Designing a minibinder against a MarR family regulator

The target was a MarR family transcriptional regulator from Actinomycetota, possibly a single domain of the full protein. Its binding site combined a nonpolar helical surface, rich in leucine and alanine, with an arginine-rich region.

Target sequence: MDTMSAAEAARRLGTSVPRVTRTIRRLGIDAERRGGGRVLLTPRQFEYLQAELGALPPVDGLGRIEALVLAALARAPRGLMSARAVARRAGVSPTAAARALRSLRGRGLARTRREWIAAGRARATEVIYADATAPDWPALAPSLATVRFPSRTSTAHPTRVPARLRHLFWNADPSRIDLERHGAYVAERLVSSGDLDGLAWGLRALTSADWNEAARNRGLSPAQRALARNLAGSARP

Starting minibinder, 73 residues: MDEAEEQLRELLGHNDDLDDFLAAIAAAVGLISLDQFKEGVQNFADENDDDFDIDDDDEDYLRRIFERFKKEA

A model of the two together, with the target as the first chain:
Amino acid sequence: MDTMSAAEAARRLGTSVPRVTRTIRRLGIDAERRGGGRVLLTPRQFEYLQAELGALPPVDGLGRIEALVLAALARAPRGLMSARAVARRAGVSPTAAARALRSLRGRGLARTRREWIAAGRARATEVIYADATAPDWPALAPSLATVRFPSRTSTAHPTRVPARLRHLFWNADPSRIDLERHGAYVAERLVSSGDLDGLAWGLRALTSADWNEAARNRGLSPAQRALARNLAGSARP
Amino acid sequence: MDEAEEQLRELLGHNDDLDDFLAAIAAAVGLISLDQFKEGVQNFADENDDDFDIDDDDEDYLRRIFERFKKEA
Repeated sequence: MDTMSAAEAARRLGTSVPRVTRTIRRLGIDAERRGGGRVLLTPRQFEYLQAELGALPPVDGLGRIEALVLAALARAPRGLMSARAVARRAGVSPTAAARALRSLRGRGLARTRREWIAAGRARATEVIYADATAPDWPALAPSLATVRFPSRTSTAHPTRVPARLRHLFWNADPSRIDLERHGAYVAERLVSSGDLDGLAWGLRALTSADWNEAARNRGLSPAQRALARNLAGSARP
Repeated sequence: MDEAEEQLRELLGHNDDLDDFLAAIAAAVGLISLDQFKEGVQNFADENDDDFDIDDDDEDYLRRIFERFKKEA
């Protein structure tokens, strides 16, 4: 059996051991543990991590998100039509993509160009592409060619639970949760978890009514009900 | 909360997704543990900046930020 340690996995994926360990836990991967608490991964388990985290060697002078974004642009020689399109290709959030694009443009590694697109009538569209004429490009290109992108953040609109939070919904198929029908249930699960990332998502996805209904659930602790009431005050109507 | 929020923005970087995270913290002040706070910060960072890993110095800084949120609440 060809197993590898978490340290070896981190090296192959271009990330840290703590991030690998947290991802193993978050995805529910049942990895073998050897004496001393060392984690061992099968090749299949490594593939799950690689799908979630991507694979990227360190790229000198670029942070991880910058390298992912630039690699995505490099593989789109005709450019990408928006920061959101870049985010999808690179497997990062739209906000992280936009920040990385500003940095890359400031360094001359990415450019935005207006292009006219005929679609019944001419429309000016800003297109984003890698600038392969940049002085640093020859040093970067080999590493960028080896990048494997992380899985995209769930394509679920605020009407669905994103993939990264599915571990909070043990008793249900998260893909079948309808936020219009099940908002209070989702609120209940979020406050019972105490997961701030999930709570922040819930503020965007749920209404004050959802949080207030959860706050009336006697199955929650007094602290959890108070949290739901506080979130209702911050949530959209 | 202005000082505690600004300290956290300096640690995590300024971005639009941070506003919802800060609102969640404000709602949760006094109702979650330090461990939940630290885990939430790490999870937020993992979604937005894959190279941020909390170390011993960051943990002490986060503890001080957490206590400031509680005091300012």

At the start, binder helix 2 and the loop after it covered target Leu196, Leu199, Ala200, Leu227 and Leu231, while helix 3 and its following loop met target Arg19, Arg22, Arg164 and Asp197. All structures and effects on binding came from computed predictions of the interface, not from measurement. Each trial mutated the baseline, meaning the best binder design so far.

1. The mutations p.Asp20Ala, p.Leu31Ile and p.Gln36Arg were predicted to be harmless together, and the baseline was kept. In helix 2, binder Ala20 still touched target Arg204 but could not form the aspartate's salt bridge. Binder Ile31, in a loop, covered target Ala223, Ala226 and Leu227 as leucine had. In helix 3, binder Arg36 gained a hydrogen bond to the backbone of target Ser193, so gains and losses may have cancelled.

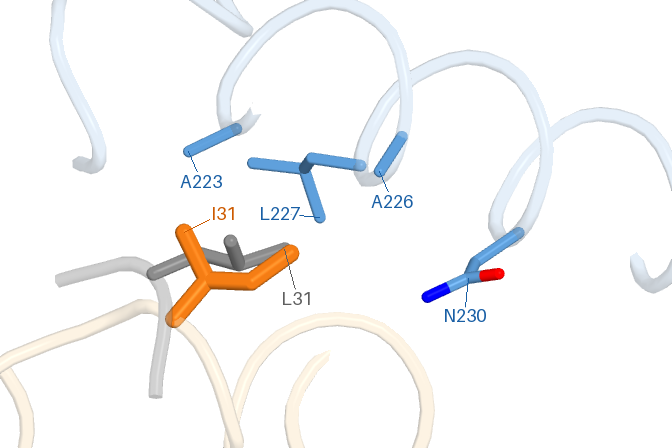
The mutation p.Leu31Ile, with the old side chain gray, the new one orange, and target Ala223, Ala226 and Leu227 blue. These views use one predicted model apiece and draw its polar contacts as dashes; the text counts only contacts that most of the models share.

2. A variant with p.Gln36Glu and p.Glu39Arg, both in helix 3, scored below the baseline. Binder residue 36 still only grazed the target. Binder Glu39 had lain near target Arg25, whereas Arg39 found no lasting partner, and the binder shifted. Placing a positive charge near an arginine may have been unfavorable.

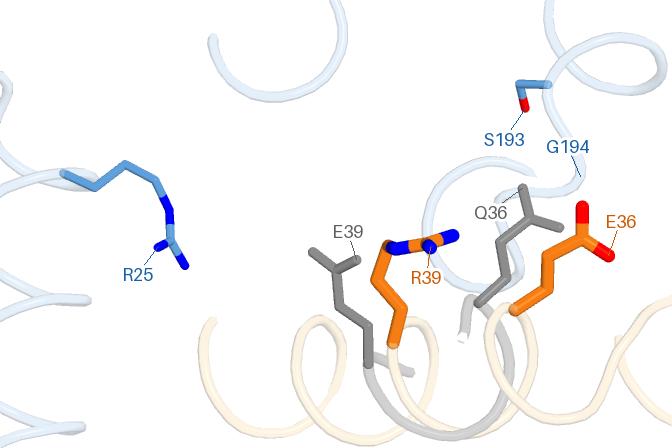
The mutations p.Gln36Glu and p.Glu39Arg with target Arg25, Ser193 and Gly194.

3. With p.Gln42Trp and p.Asp53Glu, the design underperformed in silico. In helix 3, binder Trp42 rested against target Arg22 as glutamine had. In the following loop, binder Glu53 lost the aspartate's hydrogen bond to target Ser16 and salt bridge to target Arg22, and the binder moved. Since the charge was conserved, side-chain length may have mattered there.

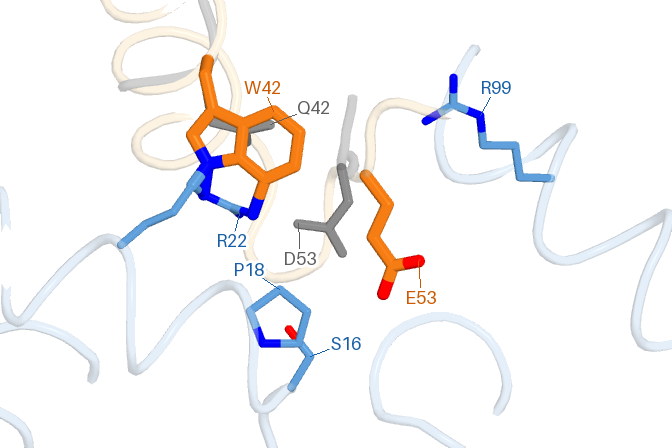
The mutations p.Asp53Glu and p.Gln42Trp near target Ser16 and Arg22, with the old binder laid onto the new pose.

4. Combining p.Ala24Glu, p.Gln36Arg and p.Phe52Leu was predicted to be very harmful. The variant could not be placed reliably, so its contacts were unknown. Binder Ala24 in helix 2 had sat against target Leu199 and Ala200, an unpromising place for a larger, charged group. That change was the likeliest cause, since binder Arg36 had been tolerated in trial 1 and binder Phe52, in a loop, had no regular target partner.

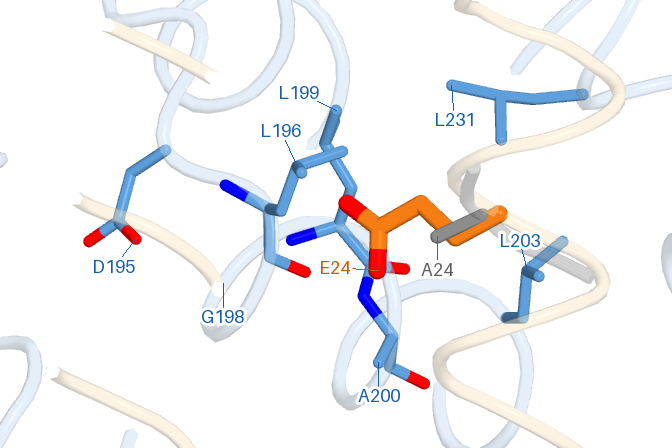
The mutation p.Ala24Glu on the baseline pose, with target Leu196, Leu199 and Ala200.

5. The set p.Ala24Asp, p.Glu47Gln and p.Asp49Pro scored far below the baseline, with no dependable binding geometry. Again an acid replaced the alanine facing nonpolar target residues. However, binder Glu47 in helix 3 had touched target Arg164, and proline could have distorted the loop near target Arg19, so the blame could not be assigned to one change.

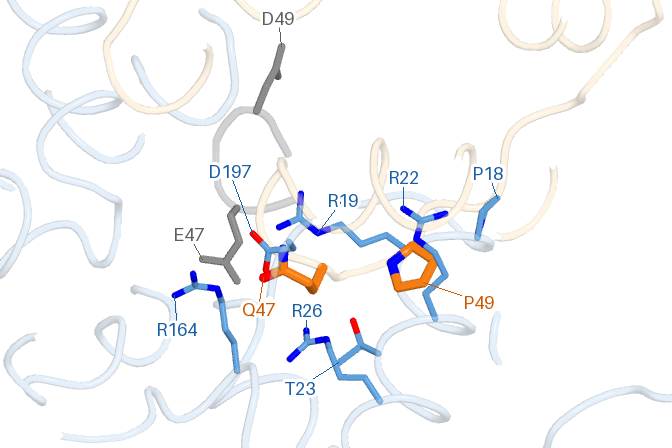
The mutations p.Glu47Gln and p.Asp49Pro on the baseline pose, with target Arg19, Arg164 and Asp197.

6. Introducing p.Phe21Tyr, p.Ile25Val and p.Ala27Asn into helix 2 was expected to give a much weaker binder. Its placement was uncertain. Binder Phe21 and Ile25 had rested on target Leu196, and binder Ala27 against target Asn230 and Leu231. Added polar bulk and a shortened nonpolar side chain plausibly spoiled this fit.

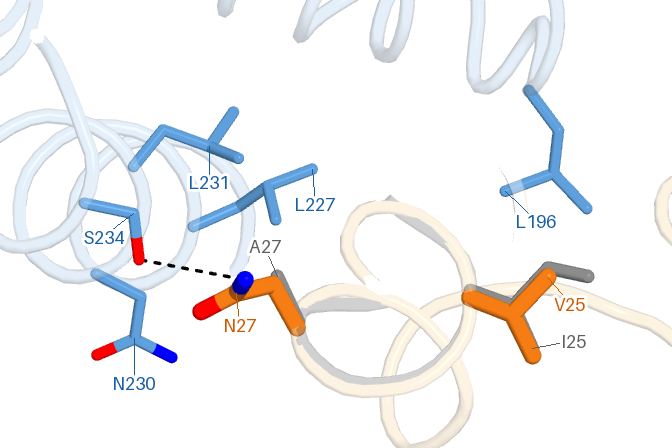
The mutations p.Ala27Asn and p.Ile25Val with target Leu196, Asn230 and Leu231.

7. The variant carrying p.Asp20Tyr, p.Ala23Thr and p.Ala24Phe greatly underperformed in silico, and no trustworthy complex emerged. All three mutations enlarged helix 2 side chains. Tyrosine removed the charge that paired with target Arg204, and threonine added bulk near target Leu203. Phenylalanine, although nonpolar, was probably too large for the alanine's place against target Leu199 and Ala200.

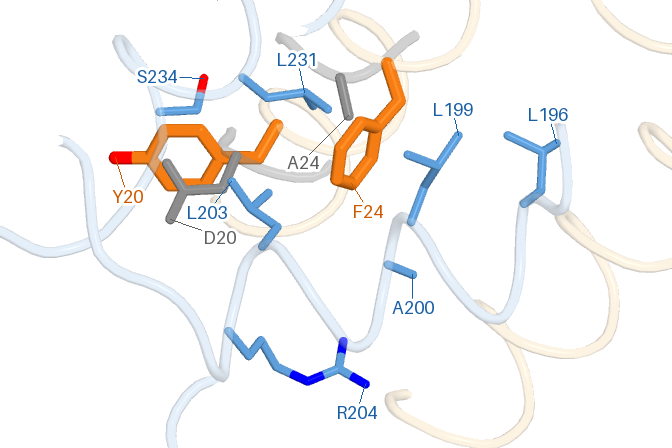
The mutations p.Ala24Phe and p.Asp20Tyr with target Leu199, Ala200 and Arg204.

8. Together, p.Gln7Arg, p.Asp17Glu and p.Asn48Phe scored level with the baseline and were not adopted. Binder residue 7 in helix 1 stayed out of the interface. Binder Glu17 in helix 2 gained a hydrogen bond to target Thr95, and binder Phe48 in helix 3 settled against target Ser93. The loss of a backbone hydrogen bond between binder Asp50 and target Arg19 may have offset these additions.

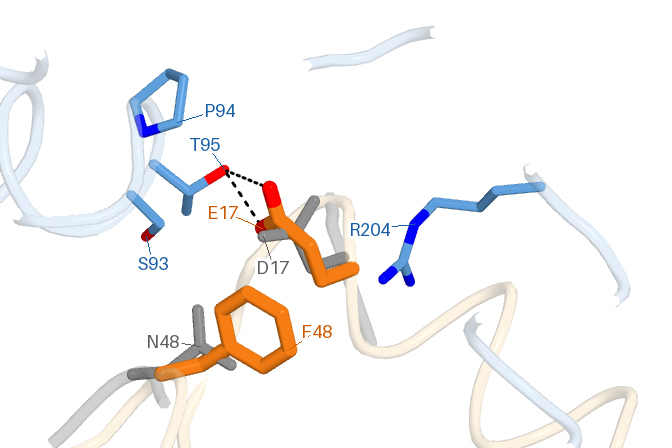
The mutations p.Asn48Phe and p.Asp17Glu with target Ser93, Thr95 and Arg204.

9. The helix 2 mutations p.Phe21Met, p.Ala27Leu and p.Ala28Arg were predicted to be severely harmful, leaving the binder without a clear position. Methionine removed the ring that had covered target Leu196 and Ala200. The two alanines had lain by target Leu231 and Leu227, respectively, where long replacements could have held the helix away.

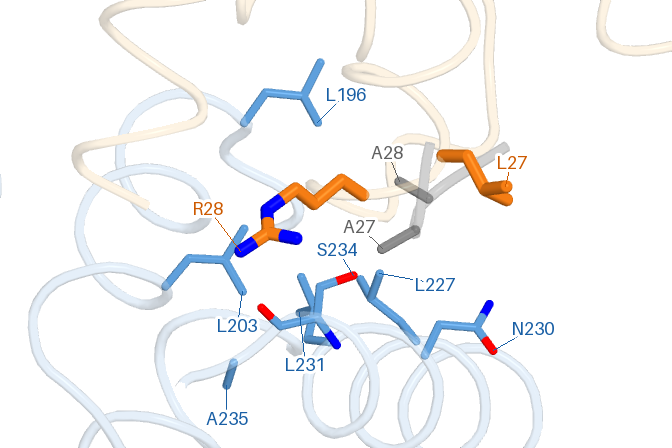
The mutations p.Ala27Leu and p.Ala28Arg on the baseline pose, with target Leu196, Leu227 and Leu231.

10. From p.Asp20Ala, p.Phe37Met and p.Asp49Ser, a weaker binder was expected. Binder Ala20 lost the salt bridge to target Arg204, although binder Asp17 took it up. Binder residues 37 in helix 3 and 49 in the next loop only brushed the target before and after. Since p.Asp20Ala had been tolerated in trial 1, the contacts offered no clear explanation.

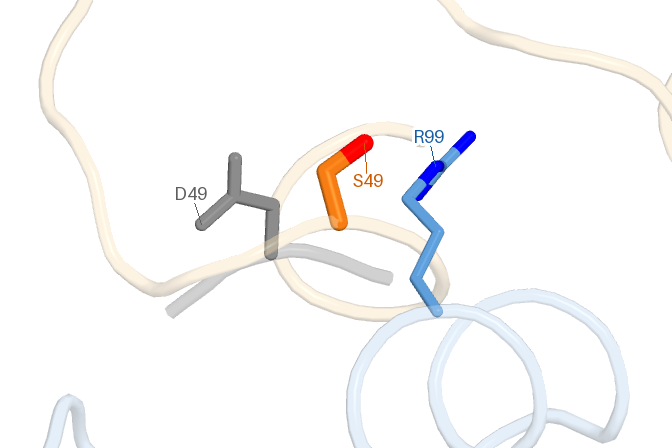
The mutation p.Asp49Ser with target Arg99.

11. A design with p.Asp17Glu, p.Ile32Val and p.Asp51Glu outperformed the baseline in silico and replaced it. Binder Glu17 formed a salt bridge with target Arg204, and the binder's loop residue 32 switched from target Leu196 to Gly194. Binder Glu51, also in a loop, made hydrogen bonds to the backbone of target Arg64 and Ile65, where aspartate had hardly made contact. The longer reach of the glutamates probably helped, though no mutation was tested alone.

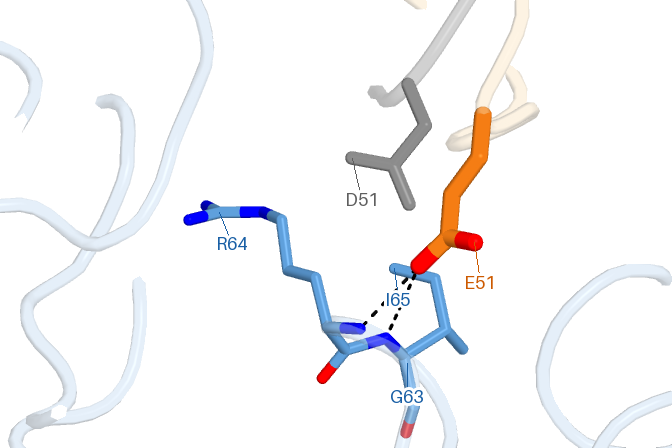
The mutation p.Asp51Glu with target Gly63, Arg64 and Ile65.

12. Adding p.Gln42Glu, p.Asp49Ser and p.Asp53Asn gave a design that scored far below the new baseline and had no reliable placement. In this baseline, binder Asp49 had a salt bridge to target Arg19, binder Asp53 had one to target Arg22, and binder Gln42 leaned on that same Arg22. Neutralizing both loop acids likely released the loop, and the added acid in helix 3 did not compensate.

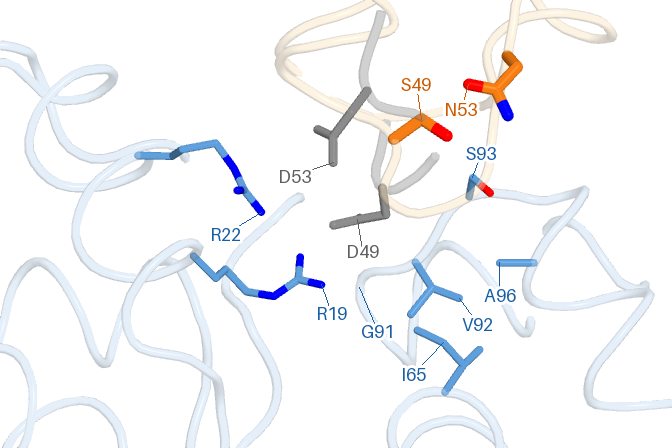
The mutations p.Asp49Ser and p.Asp53Asn with target Arg19, Arg22 and Ser93.

13. The pair p.Ala27Ser and p.Asn43Ser was predicted to be harmful. Binder Ser27 added hydrogen bonds with target Asn230 and Ser234, and binder Ser43 in helix 3 added one with target Arg26. Meanwhile, binder Ala28 and Val32 lost their contacts with target Leu227 and Gly194. New hydrogen bonds must compete with water and may not have repaid the lost packing.

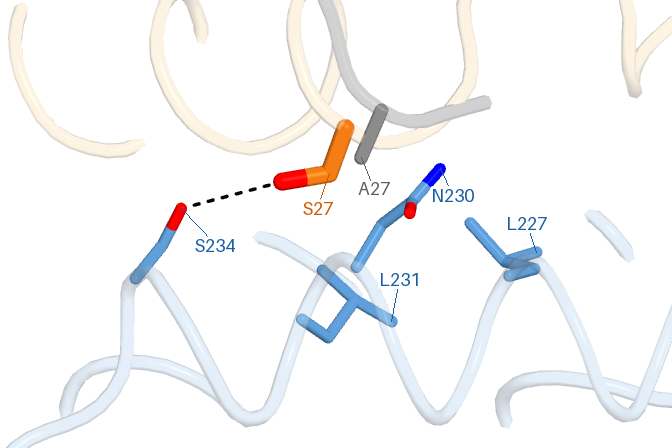
The mutation p.Ala27Ser with target Asn230, Leu231 and Ser234.

14. With the loop mutations p.Asn15Ser and p.Asp53Pro, the binder was expected to be far weaker, and its position was unresolved. Binder Asn15 had touched target Thr95. Proline could not reproduce the aspartate's bonds to target Ser16 and Arg22, and would also restrict the backbone. Alongside trials 3 and 12, this suggested that binder Asp53 was an anchor.

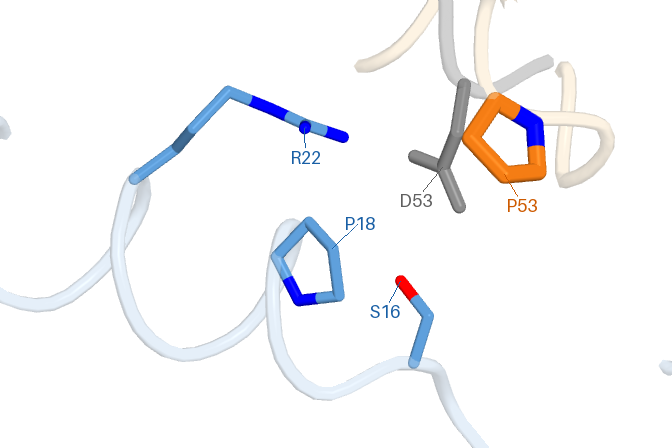
The mutation p.Asp53Pro on the baseline pose, with target Ser16, Pro18 and Arg22.

15. The combination p.Phe21Ala, p.Ala23Ile and p.Phe44Tyr underperformed in silico by a wide margin, yielding no credible complex. Binder Ala23 in helix 2 and Phe44 in helix 3 had only skimmed the target, whereas binder Phe21 had covered target Leu196 and Ala200. Losing that ring was the most plausible cause, consistent with trials 6 and 9.

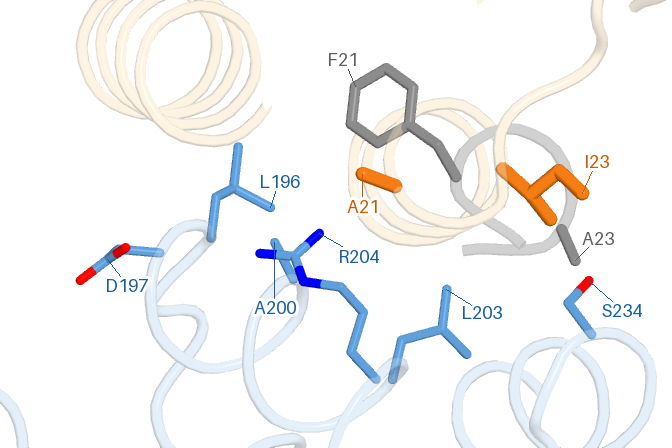
The mutations p.Phe21Ala and p.Ala23Ile with target Leu196, Ala200 and Leu203.

16. The variant with p.Ala28Ser and p.Glu47Arg scored above the baseline, and both mutations were carried forward. Binder Glu47 had paired with target Arg164 but lay near the like charge of target Glu52. Arginine instead formed a salt bridge with target Asp197 and a backbone hydrogen bond with target Arg152, which apparently outweighed its closeness to target Arg164 and Arg204. Binder Ser28 touched target Leu227 less than alanine had, and its contribution could not be separated.

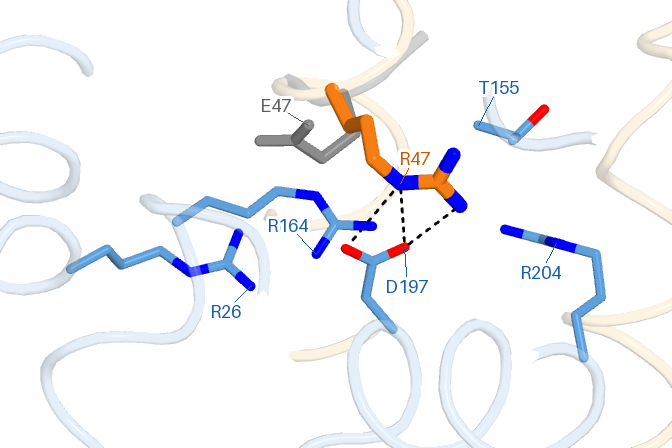
The mutation p.Glu47Arg with target Arg164, Asp197 and Arg204.

17. Applying p.Arg47Phe and p.Asp49Glu was predicted to be harmful. Binder Phe47 still lay against target Arg164 but gave up the salt bridge to target Asp197. Binder Glu49 lost the aspartate's salt bridges to target Arg19 and Arg64, suggesting that here, too, the same charge on a longer side chain was a poor substitute.

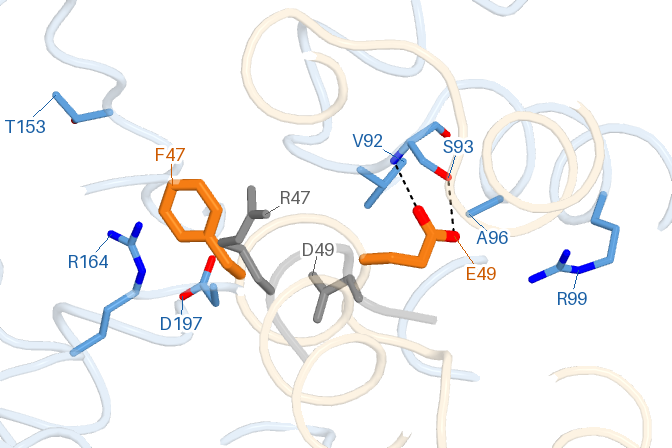
The mutations p.Asp49Glu and p.Arg47Phe with target Arg99, Arg164 and Asp197.

18. The helix 2 pair p.Asp20Glu and p.Ala23Ile scored below the baseline. Both new side chains rested on target Leu203, but the salt bridge from binder residue 20 to target Arg204 disappeared. Binder Ala27 and Leu31 also lost contact with target Asn230 and Ala226, respectively, perhaps because the extra bulk nudged the helix.

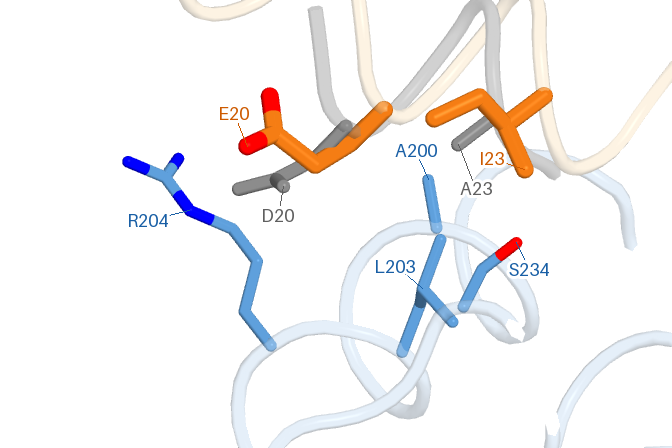
The mutations p.Asp20Glu and p.Ala23Ile with target Ala200, Leu203 and Arg204.

The best design came from trial 16 and carried p.Asp17Glu, p.Ala28Ser, p.Ile32Val, p.Glu47Arg and p.Asp51Glu. It scored far above the starting design, and its interface was predicted with confidence.

Final sequence: MDEAEEQLRELLGHNDELDDFLAAIAASVGLVSLDQFKEGVQNFADRNDDEFDIDDDDEDYLRRIFERFKKEA

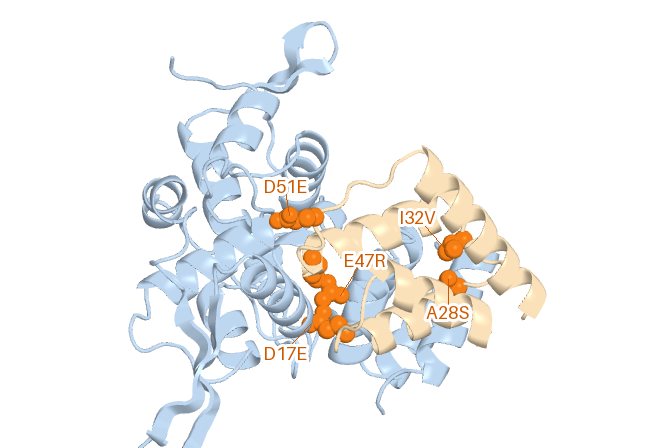
The whole final complex, with the target pale blue, the binder pale orange and side chains that differ from the start as orange spheres.

On the target's nonpolar surface, the predictions favored a close-fitting helix: binder Phe21 over target Leu196 and Ala200, small alanines at binder positions 24 and 27, and an aliphatic residue at loop position 31 against target Leu227. Binder Asp20 added a salt bridge to target Arg204, though it was dispensable in one combination.

In the charged region, they favored binder Arg47 opposite target Asp197, and acids matched in length to their partners: binder Asp46, Asp49 and Asp53 for target Arg19, Arg22 and Arg64, and the longer binder Glu51 for the backbone of target Arg64 and Ile65. Because mutations always came in groups, these preferences remained inferences. The predictions argued against replacing binder Phe21, adding bulk or charge at binder positions 24 and 27, and lengthening or neutralizing binder Asp49 and Asp53.